Antibody replacements against a Bacillus glutaredoxin family protein

The target is a glutaredoxin family protein from Bacillus, or possibly one domain of it.

Target sequence: MKIKEVIIYTNPFCMPCIWVKNWLDSKKINYAEKVIVDNEENFNELKTLNSEGTPTIRVSYEDGTEEIIIGYLVDKLEKVFHIK

Starting antibody Fv: VH: EVQLLESGGGLVQPGGSLRLSCAASGFTYVPGEDSWVRQAPGKGLEWVSSIDTLTGPTYYADSVKGRFTISRDNSKNTLYLQMNSLRAEDTAVYYCARPTGDPDRGYVYTQVWGQGTTVTVSS VL: QAVLTQPASLSASPGASASLTCTLRSGISVGGQYIYWYQQKPGSPPQYLLRYKSDSHKQQGSGVPSRFSGSKDASANAGILLISGLQSEDEADYYCMILGPSGSVFGGGTKLTVL

Predicted structure:
């Protein structure tokens, strides 16, 4: 299924957030970053995804389904983005 | 008042073990990483280990990987560092550092450091 | 090849400004990074001062005077801590830090002397 949007939820004191962003950049994957600090809407959005931590990667597909990855999990990232 | 208090330092022989504790009080929860940072006598700051405040992944500097284990008591606001196979080069003041928010000002992220606990590895 | 390089010492007069640099190693761009700054006075633990990525992405630590500010020199690939209106109490060691690819990385520190 085709990916419509990639959002990563981060905070400034999040080491693995840096690693996920670097991984996405190295694979030339476009994403939007939502920082949850000083932004109540972004923090509440994270909670609706059943996530209480960062990084949280939200992959939305064109058919309206989503994949949620919590943490820097390279195996899951490779599967979702079809990268060996 | 937001405070961190490290304990568990001491004098230990090479090859020995110590367990450091970092008790926290007055913190407002925010996502982030709790960390141990050390400072050898007369030297600069060196990051040692971090644990994510929520999901629990742990991270280690190469110099301590396989010897040190960071952990946290579930909701007691206490961070631990189990140090095994200690070497002379592990001699340092060990600080804990944790993120906190200010609920009166919205989640304004800051970082608080403890006073440190001294580990001396010597025969 | 150190990841972050800071000059070992810097001196400035009371009331003047000091500009403390934190240069990133070739291959790591300052542009995409928060640069974190810490102050450590003799006999005391480090204290968080501020972080700076851009003018729209920055944060001053609680209780840190506004005369402390962050910036960047992109041509030098460096973060900058500016301290204006220097006071004797600003005499301290100053460390920069980034969240690097292999973990958190501190610079070697700059001893600021106010004389």
């Amino acid at each position: 299924m085709k990916i419509k949007e990639v959002i990563i939820y981060t905070n400034p004191f999040c080491m693995p957030c840096i690693w996920v962003k670097n991984w996405l950049d190295s694979k030339k994957i476009n994403y939007a970053e939502k920082v949850i600090v000083d932004n109540e809407e972004n923090f509440n959005e994270l909670k609706t995804l059943n996530s209480e931590g960062t990084p949280t990667i939200r992959v939305s597909y064109e058919d309206g389904t989503e994949e949620i990855i919590i943490g820097y999990l390279v195996d899951k990232l490779e599967k979702v983005f079809h990268i060996k | 008042e937001v405070q961190l208090l490290e304990s568990g330092g001491g004098l230990v022989q090479p090859g020995g073990s110590l367990r450091l504790s970092c008790a926290a009080s007055g913190f407002t929860y925010v996502p982030g990483e709790d960390s141990w940072v050390r400072q050898a006598p007369g030297k600069g700051l060196e990051w040692v280990s971090s644990i994510d405040t929520l999901t629990g992944p742990t991270y280690y500097a190469d110099s301590v990987k396989g010897r040190f284990t960071i952990s946290r008591d579930n909701s007691k606001n206490t961070l631990y560092l189990q140090m095994n196979s200690l070497r002379a080069e592990d001699t340092a003041v060990y600080y804990c550092a944790r993120p906190t928010g200010d609920p009166d000002r919205g989640y304004v992220y800051t970082q608080v450091w403890g006073q440190g606990t001294t580990v001396t590895v010597s025969s | 090849q150190a990841v972050l390089t800071q000059p070992a010492s810097l001196s400035a007069s009371p009331g003047a400004s000091a500009s403390l640099t934190c240069t990133l190693r070739s291959g790591i761009s300052v542009g995409g990074q928060y640069i974190y700054w810490y102050q450590q006075k003799p006999g005391s633990p480090p204290q968080y001062l501020l972080r700076y990525k851009s003018d729209s992405h920055k944060q001053q630590g609680s209780g840190v005077p506004s005369r402390f500010s962050g910036s960047k020199d992109a041509s030098a690939n460096a973060g900058i801590l500016l301290i204006s209106g220097l006071q004797s109490e600003d005499e301290a060691d100053y460390y920069c830090m980034i969240l690097g690819p292999s973990g958190s990385v501190f610079g070697g520190g700059t001893k600021l002397t106010v004389l």

The site includes the target's loop from P12 to C14, the helical residues M15, P16, I18 and W19, and the loops around V37 and G53. Numbering is sequential along each chain and follows no antibody scheme. All structures and binding effects described here are computed, and none is measured. Each step starts from the running best, initially the starting design, and its replacements carry forward only if they improve on it.

Q: Heavy-chain T55 has no stable target contact, while heavy-chain Y109 rests on target V37. What follows from T55->Q with Y109->K?

A: The modelled interface deteriorates, and no reliable pose emerges. Losing the aromatic ring against V37 may be the cause, though the pairing leaves that uncertain.

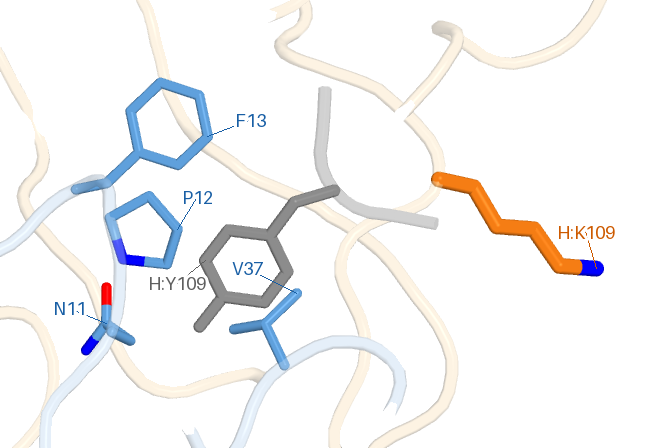
Heavy-chain Y109->K, with the old side chain gray, the new one orange, and target N11, P12, F13 and V37 blue. The close-ups each come from a single predicted structure, whose polar contacts are dashed; the text counts only contacts that most of the models share.

Q: Heavy-chain P31 lies against target I36, and heavy-chain T110 has no regular partner on the target. How do P31->Y and T110->H fare?

A: They worsen the modelled interface, leaving the antibody's placement uncertain. Tyrosine may fit poorly where compact proline sits, but the histidine could also contribute.

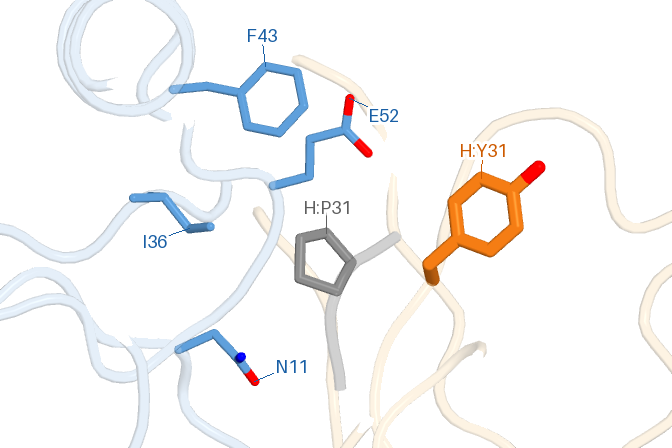
Heavy-chain P31->Y, overlaid on the earlier pose, with target N11, I36, F43 and E52.

Q: Light-chain P101 hydrogen-bonds through its backbone to target W19. What happens when P101->Y joins heavy-chain T110->D?

A: The modelled interface deteriorates, with no dependable pose to inspect. Proline may shape the loop for that bond, or the added charge may be unwelcome.

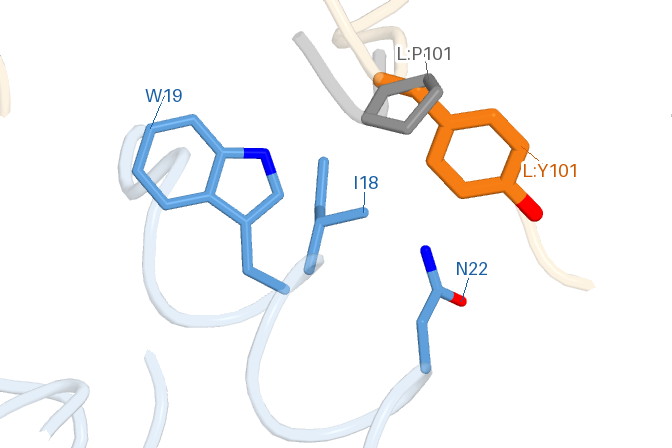
Light-chain P101->Y beside target I18, W19 and N22.

Q: Heavy-chain Y107 only grazes target V37. What does Y107->K do?

A: The modelled interface holds level, so tyrosine stays. Lysine brushes target V37 and E40, probably too lightly for its charge to matter.

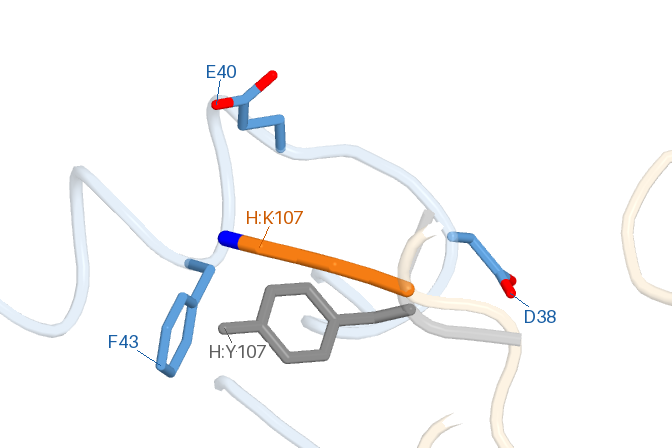
Heavy-chain Y107->K near target D38, E40 and F43.

Q: Heavy-chain Y59 presses against target P16 and W19. How does Y59->L fare with light-chain P101->W, at the backbone bond to W19?

A: The pair weakens the modelled interface and yields no trustworthy pose. Leucine may miss the ring's broad contact, and a bulky replacement for proline may again disturb the light-chain loop.

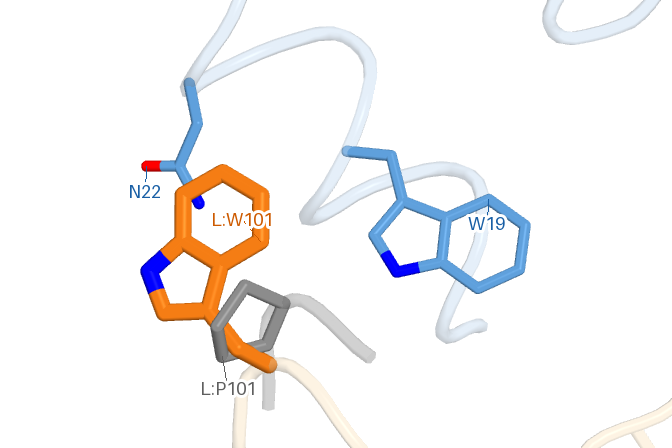
Light-chain P101->W with target W19 and N22.

Q: Heavy-chain Y29 hydrogen-bonds to the backbone of target E52, while heavy-chain T55 lacks a lasting contact. What comes of Y29->R with T55->N?

A: Little changes in the modelled interface's standing, and neither is kept. R29 loses the bond, N55 skims target I70 and G71, and heavy-chain Y107 settles against target D38. The bond may be dispensable, or the gains may offset it.

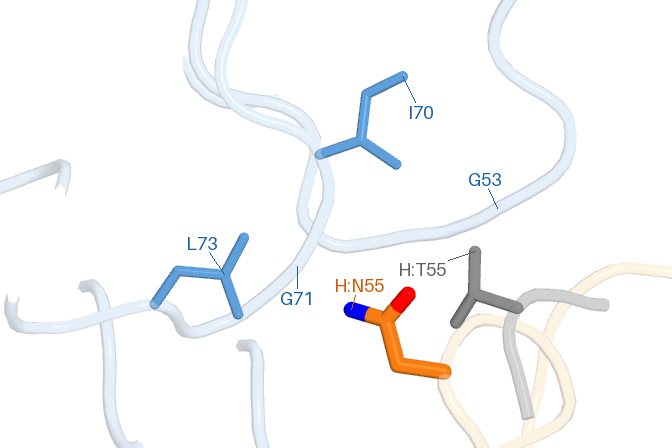
Heavy-chain T55->N near target G53, I70, G71 and L73.

Q: Heavy-chain P31 and Q111 contact target I36 and F13, respectively. What is the effect of P31->G with Q111->F?

A: The modelled interface deteriorates, and the pose is unresolved. Glycine may loosen its loop, or phenylalanine may crowd F13.

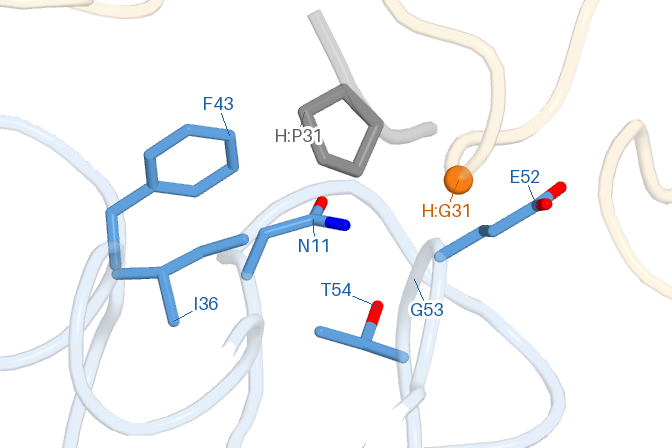
Heavy-chain P31->G among target residues including I36, E52 and G53.

Q: Heavy-chain S50 makes no consistent target contact. How does S50->T fare alone?

A: This small replacement makes the modelled interface worse, with no credible pose. Target contacts do not explain it; perhaps the extra methyl group disturbs the antibody's own packing.

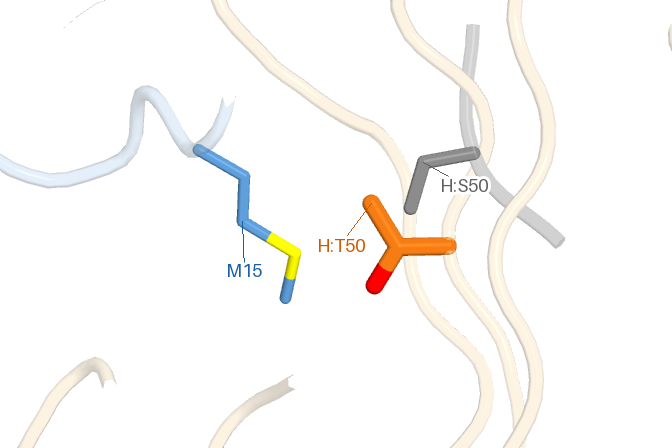
Heavy-chain S50->T with target M15.

Q: Heavy-chain P31 meets target I36, and light-chain G103 just reaches target M15. What do P31->L and G103->M bring?

A: The modelled interface deteriorates, leaving no clear placement. Tyrosine, glycine and leucine all accompany setbacks at position 31, suggesting that proline's shape matters, although none is tested alone.

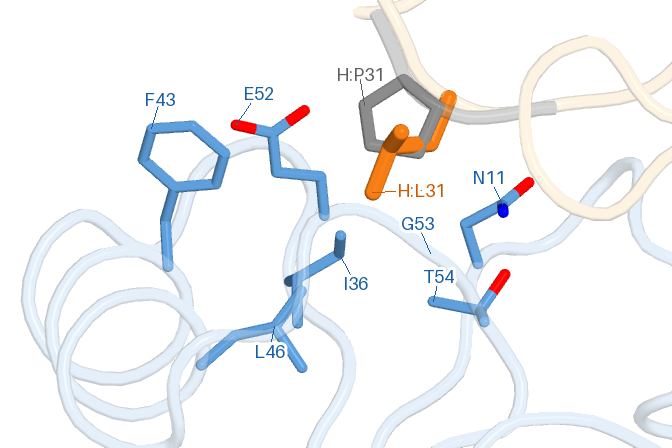
Heavy-chain P31->L among target residues including I36, F43 and G53.

Q: Light-chain Y36 lies against target P12 and F13 and hydrogen-bonds to the P12 backbone. What happens with Y36->N plus heavy-chain S50->R?

A: The result is a poorer modelled interface with an uncertain pose. Asparagine probably cannot match tyrosine's reach and surface, and arginine may be too large where even threonine is unfavorable.

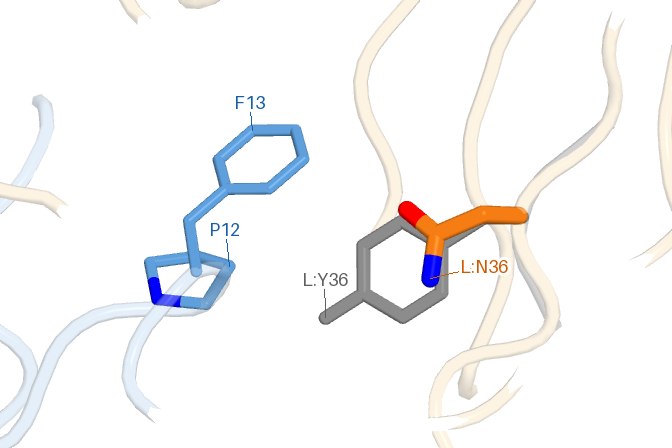
Light-chain Y36->N, overlaid on the earlier pose, with target P12 and F13.

Q: Heavy-chain E33 contacts target C14 and M15 and hydrogen-bonds to the M15 backbone; heavy-chain V108 has no stable contact. How do E33->F and V108->E fare?

A: The modelled interface deteriorates, and the new contacts cannot be reliably placed. Phenylalanine cannot form a comparable side-chain hydrogen bond, a plausible cause that this pair does not isolate.

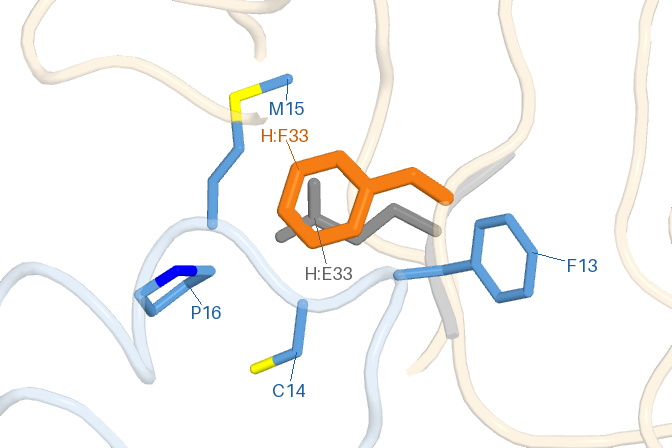
Heavy-chain E33->F beside target F13, C14, M15 and P16.

Q: Heavy-chain Y29 bonds to target E52, and heavy-chain Y59 rests on target P16 and W19. What follows from Y29->D with Y59->F?

A: The modelled interface is about as good as before, so the running best stands. D29 loses the bond, while F59 keeps both contacts and adds target M15. The ring at 59 seems more important than its hydroxyl.

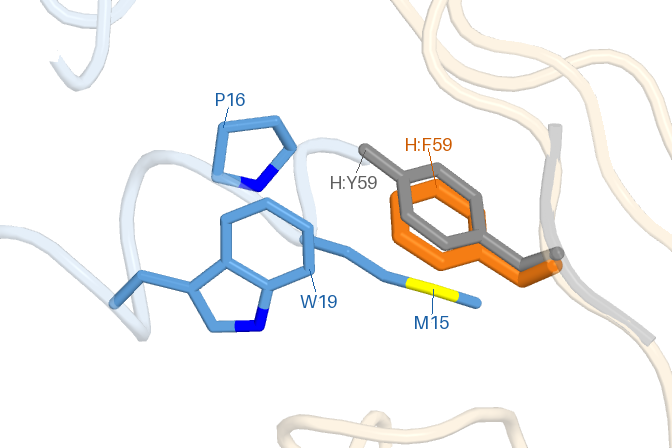
Heavy-chain Y59->F, with the old binder overlaid on the new pose, beside target M15, P16 and W19.

Q: Light-chain S104 has only a glancing contact with target M15. What does S104->Y do?

A: The modelled interface improves, and this variant becomes the running best. Y104 lies against M15, although light-chain L99 loses its contact with target F13. The larger ring probably covers nonpolar methionine surface that serine leaves exposed.

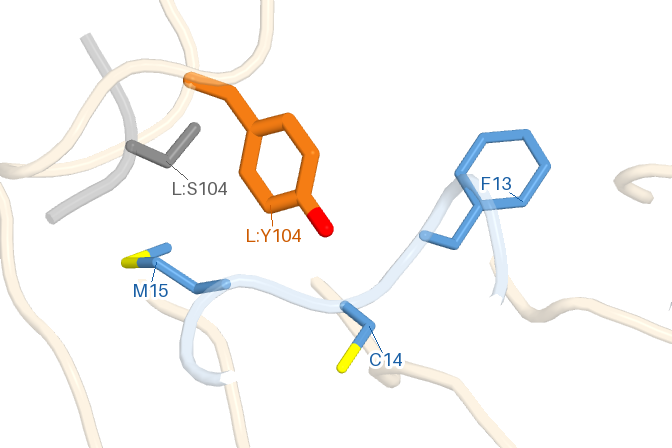
Light-chain S104->Y with target F13, C14 and M15.

Q: In the running best, heavy-chain E33 contacts target F13, C14 and M15, bonds to the M15 backbone, and shares a backbone-to-backbone bond with F13. Light-chain G100 grazes target M15 and I18. What comes of E33->D with G100->I?

A: The modelled interface improves greatly, and both replacements carry forward. D33 keeps both bonds but stops packing against M15, while I100 still only grazes its neighbors. Heavy-chain D52 and L54 gain contacts with target P16 and I70, respectively, and light-chain Y48 meets target F13. Heavy-chain Y107 loses a backbone bond to target D38, and light-chain Y34 and L99 leave target P12 and C14, respectively.

The shorter acid may fit better at the start of the target helix, where backbone NH groups are typically available, or isoleucine may stiffen its loop. Neither can be credited alone.

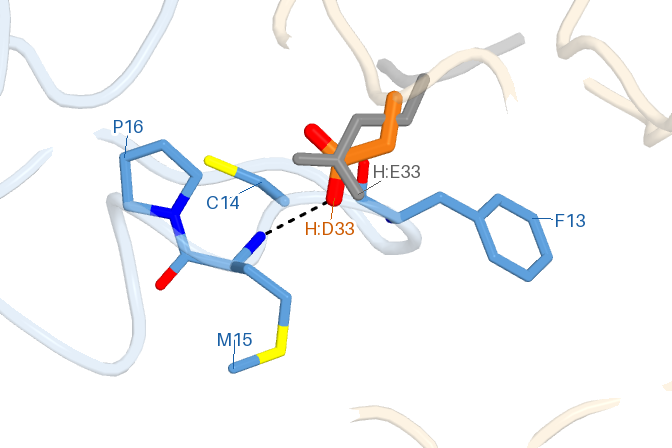
Heavy-chain E33->D beside target F13, C14, M15 and P16.

Q: Heavy-chain T55 now brushes target G71, while heavy-chain P57 has no persistent contact. How do T55->Q and P57->Y fare?

A: Together they improve the modelled interface and join the running best. Q55 rests on target G71 and Y72, Y57 rests on target W19 and Y72, and both hydrogen-bond to the Y72 backbone. Heavy-chain Y107 regains its backbone bond to target D38 and packs there too. The longer side chains probably extend the interface. Since Q55 also appears in the first step, that setback may reflect K109 or the different background.

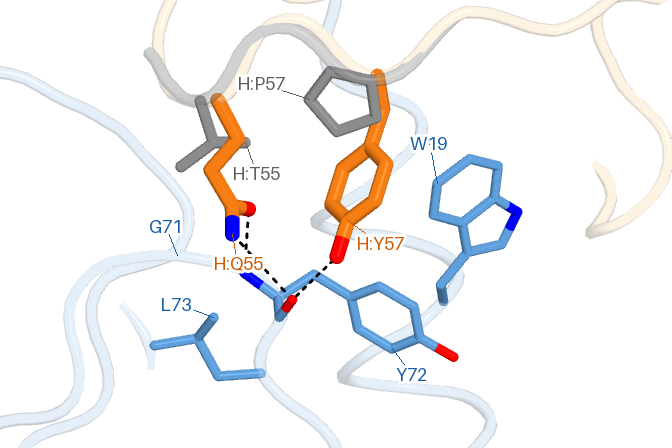
Heavy-chain T55->Q and P57->Y with target W19, G71, Y72 and L73.

The best design overall carries heavy-chain D33, Q55 and Y57 with light-chain I100 and Y104. Its interface is confidently modelled and ranks far above that of the start.

Final sequences: VH: EVQLLESGGGLVQPGGSLRLSCAASGFTYVPGDDSWVRQAPGKGLEWVSSIDTLQGYTYYADSVKGRFTISRDNSKNTLYLQMNSLRAEDTAVYYCARPTGDPDRGYVYTQVWGQGTTVTVSS VL: QAVLTQPASLSASPGASASLTCTLRSGISVGGQYIYWYQQKPGSPPQYLLRYKSDSHKQQGSGVPSRFSGSKDASANAGILLISGLQSEDEADYYCMILIPSGYVFGGGTKLTVL

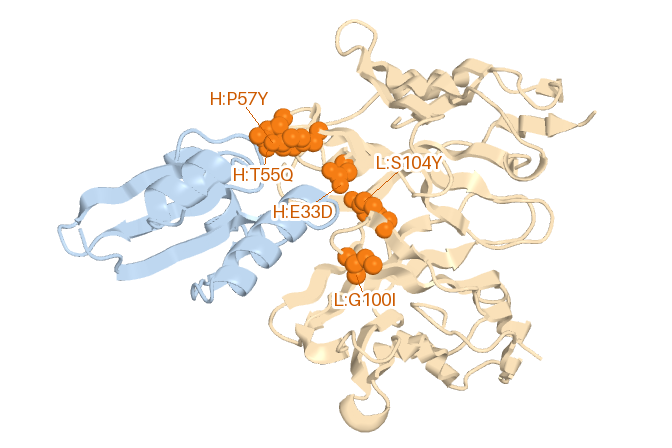
The whole final complex, with the target pale blue, the binder pale orange and side chains that differ from the start as orange spheres.

The predictions favor a binder that hydrogen-bonds to the target's backbone and covers the nonpolar side chains nearby. At the center, they favor a short acid at heavy-chain 33, tested together with isoleucine at light-chain 100, and tyrosine at light-chain 104 against target M15, the only gain traced to a single replacement. Tyrosines at light-chain 36 and heavy-chain 109 cover target P12 and F13. Heavy-chain Q55 and Y57 jointly reach target Y72, while an aromatic ring at heavy-chain 59 meets target W19.

Heavy-chain 29 and 107 appear tolerant, at least in the starting design. The predictions disfavor enlarging heavy-chain S50. Less certainly, because the evidence comes from pairs, they also disfavor replacing heavy-chain P31 or light-chain P101, putting phenylalanine at heavy-chain 33, and removing the rings at light-chain 36 or heavy-chain 59 and 109.